The target is a DUF5753 domain-containing protein from Streptomyces.

Target sequence: MAVRKGMQEMLVVPGRRDEWLARCAEGLAAAGFKKVETSTLLGQVTGSYTGFTLHGQVTITATPSHQEGHTELSLRSVAGVDNIYALFSSPNERLLKMVKTQLRTLSEGG

Starting minibinder: GERVELSEEEKFMAMSGYRIIIKKDPELRREFEEWLRREEIKTGDEYDATEAFAFFYSKKEGISFREAIEFLIELYKESQ

This is the structural model for those sequences.
Amino acid sequence: MAVRKGMQEMLVVPGRRDEWLARCAEGLAAAGFKKVETSTLLGQVTGSYTGFTLHGQVTITATPSHQEGHTELSLRSVAGVDNIYALFSSPNERLLKMVKTQLRTLSEGG
Amino acid sequence: GERVELSEEEKFMAMSGYRIIIKKDPELRREFEEWLRREEIKTGDEYDATEAFAFFYSKKEGISFREAIEFLIELYKESQ
């Protein structure tokens, strides 16, 4: 029986909060997440992922950073691996890595 | 069903075997990717891809999932 624990990671990135909200939505979609929803009021983007054995949800909250011209991103994952073909663990780290890879790509290539 | 339990070393070897076979056998890679598309299976990282490949290979070759994983492990060992 798998117990779902969440994991959170914080990033500080150059750029405006609203631009990063849009980039996060694009990043989740590019990483294969579905039901990507953005709340401008809350500064949040959410998405759901379903792979072969890996599944979960990621929530990204964007707020202005104390560092001028920067945005703070809080990435939170609640993930699991739930079927008999699962060989690997660390589902939250895996989802967050997938998201961070896409966010880095979008930041670098615009 | 029955879950395959692997040591951390065996997990590394299986994933490494997956990397080897898809690089060295482009036709098998194409078949796998075609199967993924046909079945609408997503593999967002290499760990998920290794699991999916072992399942695909087990069905293609008519062997158990465990035997497919063992094949990947042996492929890595033979490459050392």

Every structure and binding outcome described here is a computational prediction, not a measurement.

## Variant 1

Replacements: R to K at position 3 and E to R at position 51; predicted classification: strongly affinity-reducing. In the starting binder, R3 hydrogen-bonds to the target's N83 backbone. E51, on helix 3, nestles among target F52, T53, A86, L87 and F88, hydrogen-bonding to T53 and the L87 and F88 backbone. The variant cannot be placed reliably. Arginine probably fits poorly where a carboxylate accepts hydrogen bonds, though neither replacement is isolated. The start remains the current lead.

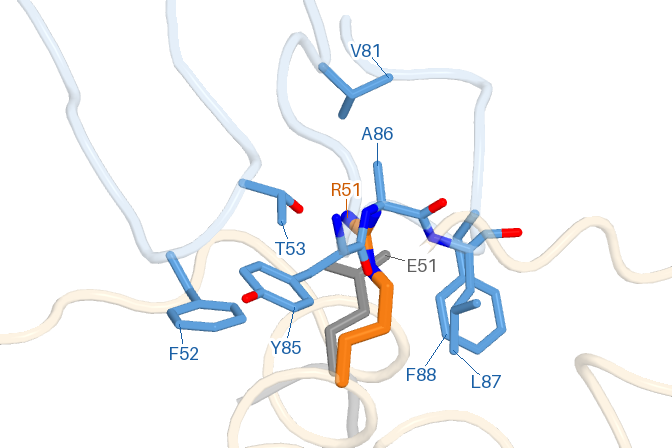
E to R at position 51, overlaid on the earlier pose, with the old side chain gray, the new one orange, and target residues including F52, T53, L87 and F88 blue. Only one of the repeated predictions is pictured each time, with dashes for its possible hydrogen bonds; the discussion ignores those that don't recur across predictions.

## Variant 2

With A to F at position 52 and F to Y at position 65, the binder is predicted to bind far more weakly than the current lead. Binder A52 rests against the target's F52, while F65, on helix 4, touches target Y85 and L87. No dependable complex emerges. Crowding at 52 or a poorly accommodated hydroxyl at 65 could be responsible, and both replacements are dropped.

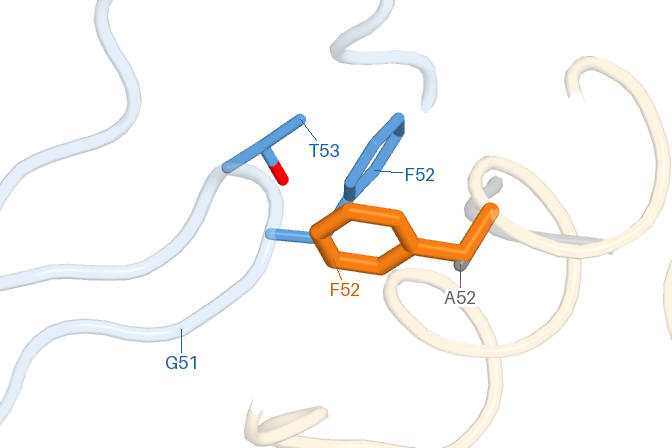
A to F at position 52, overlaid on the earlier pose beside target G51, F52 and T53.

## Variant 3

For G to Y at position 44 with E to M at position 51, binding is expected to deteriorate sharply. The binder's loop residue G44 hydrogen-bonds through its backbone to target Y49. Tyrosine adds bulk there, and methionine cannot reproduce the polar bonds of binder E51. Either might explain why the binding mode becomes uncertain. Neither is kept.

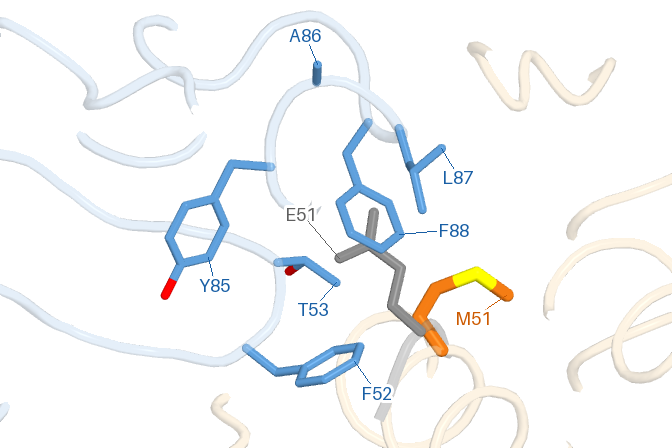
E to M at position 51, with target F52, T53 and Y85 through F88.

## Variant 4

For K to N at position 42 with E to D at position 51, predicted affinity rises relative to the current lead. Binder K42 puts a positive charge near target K34. Neutral N42 keeps the backbone-to-backbone bond with target F52, and adds contact with Y49 and a hydrogen bond to the T50 backbone. The shorter binder D51 keeps its neighbours and its bond to target L87, but loses those to T53 and F88. Binder D48 gains packing against T53.

Relief of charge repulsion plausibly helps, although the two effects cannot be separated. This variant becomes the current lead.

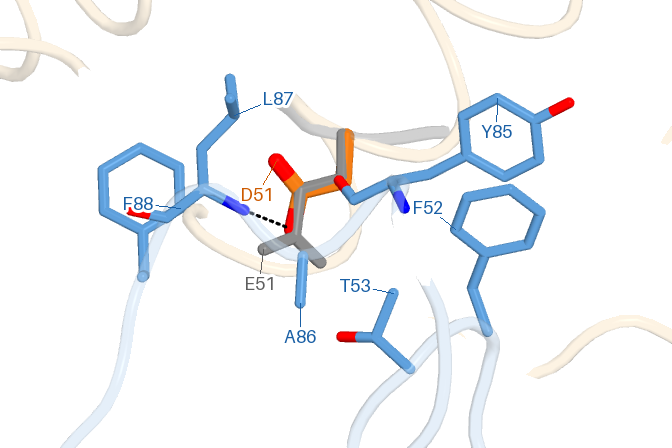
E to D at position 51, among target F52, T53, A86, L87 and F88.

## Variant 5

The short version for G to D at position 44 with Y to T at position 47: much worse predicted binding. Binder Y47, on helix 3, lies against target F88 and R94. Threonine may not reach them, and aspartate may strain the glycine loop, but the modelled complex is too uncertain to tell. The current lead stands.

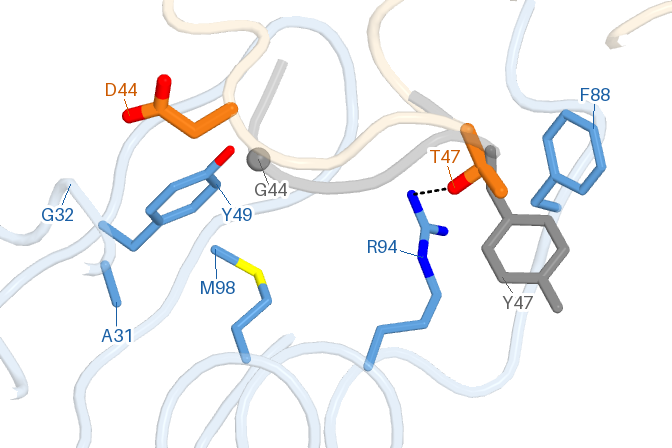
G to D at position 44 and Y to T at position 47, near target Y49, F88, R94 and M98.

## Variant 6

Replacement: G to V at position 44; predicted classification: strongly affinity-reducing. This change alone leaves the binder without a reliable placement, and it is discarded. The backbone bond to target Y49 probably needs a close approach or a loop conformation that glycine allows and larger residues hinder.

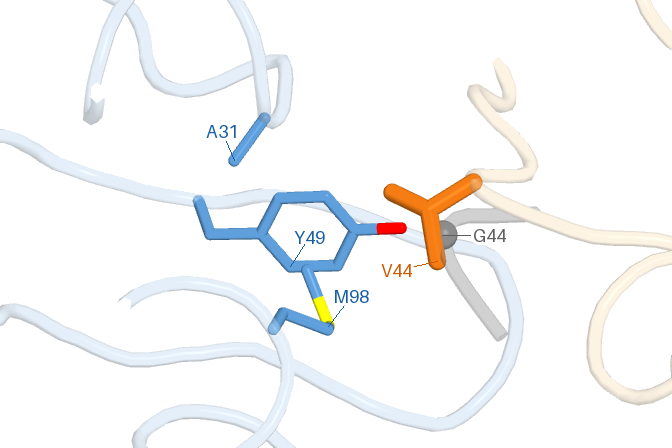
G to V at position 44, with target A31, Y49 and M98.

## Variant 7

With A to M at position 52, the binder is computed to bind far more weakly than the current lead. Methionine ordinarily suits an aromatic partner such as target F52, yet no trustworthy arrangement results. The space seems to fit little more than a methyl group, so alanine stays.

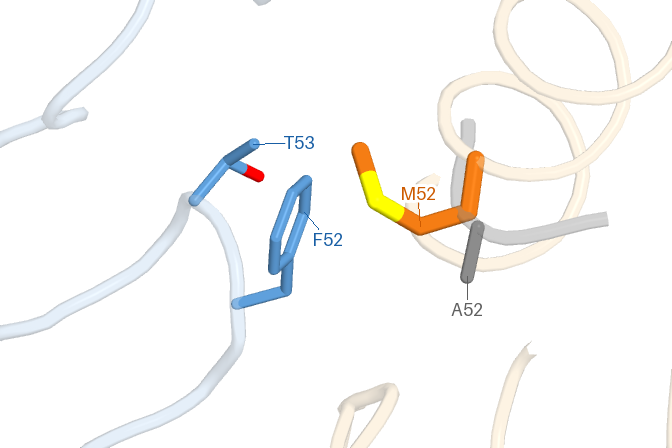
A to M at position 52, beside target F52 and T53.

## Variant 8

For I to W at position 41 with N to E at position 42, modelled binding deteriorates greatly. Binder I41 touches target F52, and N42 engages Y49, T50 and F52. The variant's own contacts cannot be assigned with confidence. Tryptophan may crowd the target's ring, or glutamate may disrupt asparagine's hydrogen bonding despite the positive target K34 nearby. Neither is carried forward.

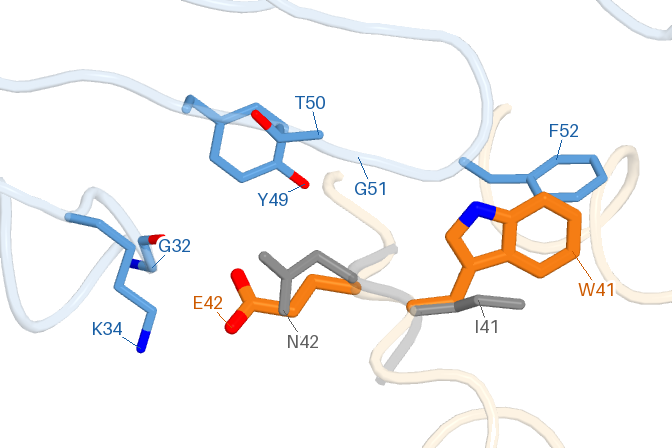
I to W at position 41 and N to E at position 42, overlaid on the earlier pose near target K34, Y49, T50 and F52.

## Variant 9

For F to Y at position 55 with I to V at position 69, predicted affinity rises far above that of the current lead. Both binder positions keep their partners: Y55 meets target F52 and Y85, and V69 meets L87. Elsewhere, binder D51 gains a hydrogen bond to target T53, while D48 trades packing against T53 for contact with G51 and a hydrogen bond to Y49.

Helix 3 may be seated better, but the contacts do not single out either replacement. This variant becomes the current lead.

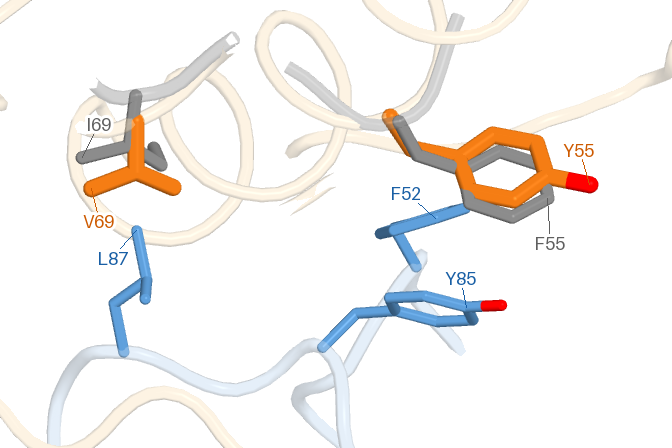
F to Y at position 55 and I to V at position 69, with target F52, Y85 and L87.

## Variant 10

The short version for Y to L at position 47 with F to L at position 65: much worse binding is expected. Binder L47 still touches target F88 and R94, but L65 keeps only L87, losing Y85. Binder L6 also leaves target L87, and D48 loses its links to Y49 and G51. Smaller side chains may loosen the fit, with the share of each unknown. Both are dropped.

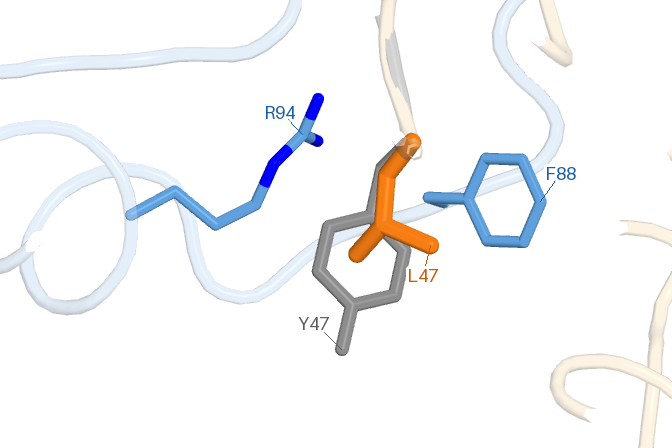
Y to L at position 47, beside target F88 and R94.

## Variant 11

Replacements: R to W at position 3 and Y to D at position 55; predicted classification: strongly affinity-reducing. Binder R3 only grazes target N83, I84 and A86, and W3 finds no consistent partner. D55 retains target F52 but loses Y85. Binder D48 gains a salt bridge to target R94 while losing Y49 and G51, and D51 loses its bond to T53. A charge between aromatic rings is a plausible cost, though position 3 may contribute. The current lead is unchanged.

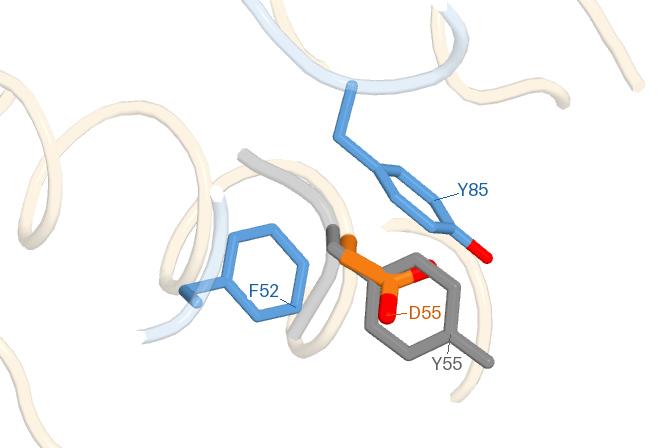
Y to D at position 55, with target F52 and Y85.

## Variant 12

With A to L at position 52, the binder is predicted to bind far more weakly than the current lead. Alanine's contact with target F52 gives way to an unresolved binding mode, as in the methionine and phenylalanine variants. This supports a tight size limit, and alanine is retained.

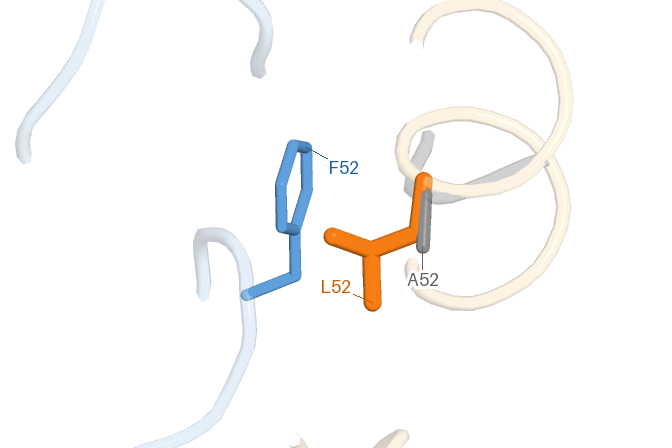
A to L at position 52, overlaid on the earlier pose beside target F52.

## Variant 13

For E to F at position 2 with D to V at position 48, binding is expected to deteriorate severely. Binder E2 merely brushes target I84, whereas D48 hydrogen-bonds to Y49, T53 and the backbone of F52 and T53. The variant has no well-defined placement. Valine's side chain cannot make those bonds, so it is the likelier cause, though it is not tested alone. Neither replacement is kept.

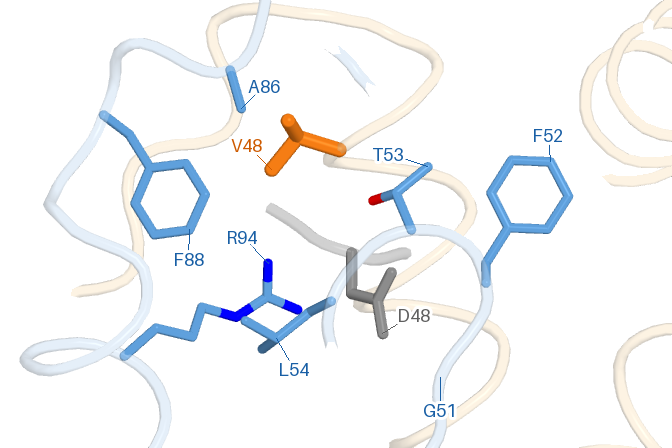
D to V at position 48, with target G51 through L54, A86, F88 and R94.

## Variant 14

For T to S at position 50, computed affinity falls relative to the current lead. Binder T50, on helix 3, leans on target F88, which serine hardly reaches. Binder D48 also loses its links to target Y49 and G51. Threonine's methyl group appears to supply useful packing against the ring, and T50 stays.

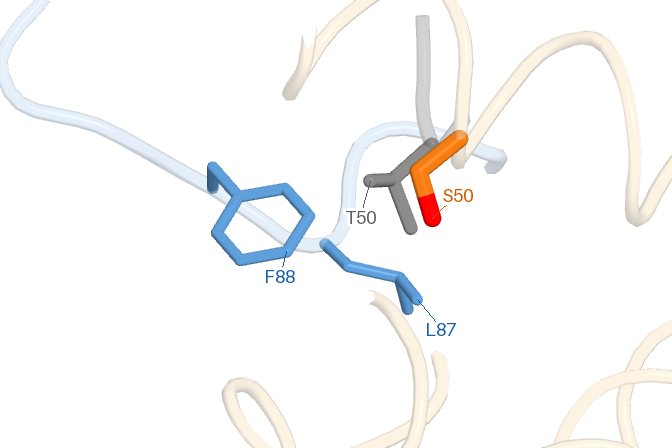
T to S at position 50, near target L87 and F88.

## Variant 15

The short version for Y to E at position 47: better predicted binding. Like tyrosine, binder E47 lies against target F88 and R94, and binder R3 gains a hydrogen bond to the target's A86 backbone. Glutamate's methylene groups may preserve packing while its charge complements R94, although no salt bridge between them is modelled. The threonine and leucine tried here offer no such charge. This variant becomes the current lead.

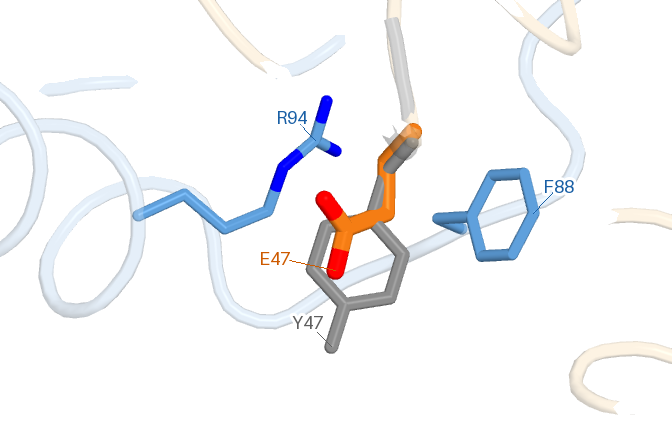
Y to E at position 47, beside target F88 and R94.

## Variant 16

Replacement: V to R at position 4; predicted classification: affinity-reducing. Binder V4, in the N-terminal loop, covers target L87, while arginine makes no lasting contact. Binder L6 loses L87 too, and R3 loses its bonds to the N83 and A86 backbone. New links from binder K11 to target L87, and from N42 to the target's T50 backbone, apparently do not compensate. The charge probably draws the loop off a hydrophobic patch, and valine stays.

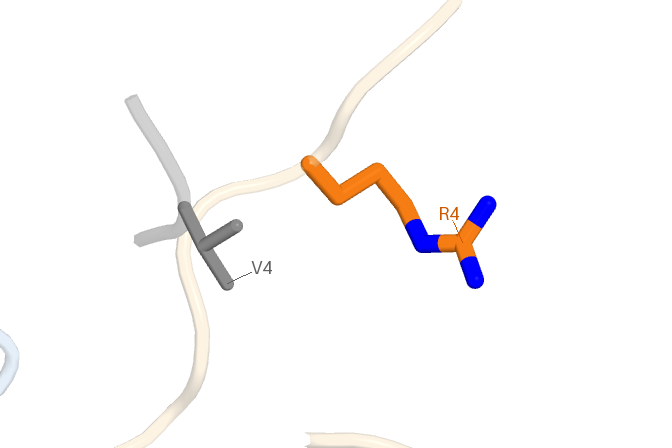
V to R at position 4, with the earlier binder overlaid on the new pose.

## What this target wants

The best design is variant 15, predicted to bind far better than the start. It carries N42, E47, D51, Y55 and V69.

Final sequence: GERVELSEEEKFMAMSGYRIIIKKDPELRREFEEWLRREEINTGDEEDATDAFAYFYSKKEGISFREAVEFLIELYKESQ

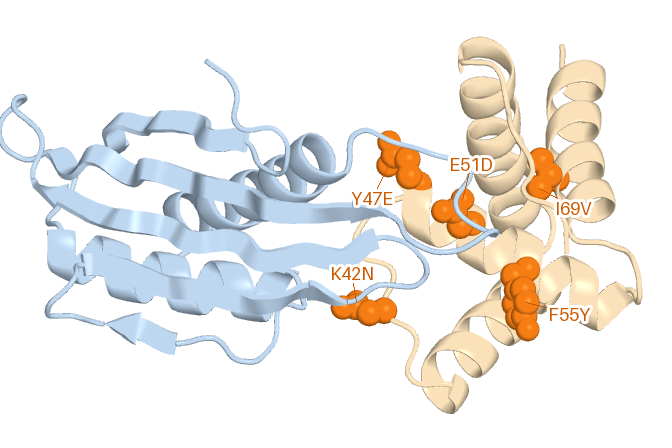
The whole final complex, with the target pale blue, the binder pale orange, and side chains that differ from the start as orange spheres.

The predictions favor a binder whose helix 3 engages two target loops, one bearing F52 and T53 and the other Y85 through F88. Binder D48 and D51 form the polar core, with short carboxylates hydrogen-bonding to target T53 and nearby backbone. Acidic residues also suit the area around target R94, where binder D45 forms a salt bridge and E47 is preferred to tyrosine. Near target K34, the favored design has neutral N42.

Hydrophobic contacts surround this core. Binder I41, A52 and Y55 enclose target F52, and aromatic Y55 and F65 meet target Y85. Binder V4, L6, F65 and V69 cover target L87, while binder T50, K11 and M15 lie against target F88. N42 with D51, and Y55 with V69, are supported as improvements only in pairs.

The clearest things to avoid, according to the predictions, are added bulk at binder G44 or A52, loss of the T50 methyl group, and arginine in place of V4. Paired replacements also argue, less directly, against removing the carboxylates at binder positions 48 and 51 or the rings at 55 and 65.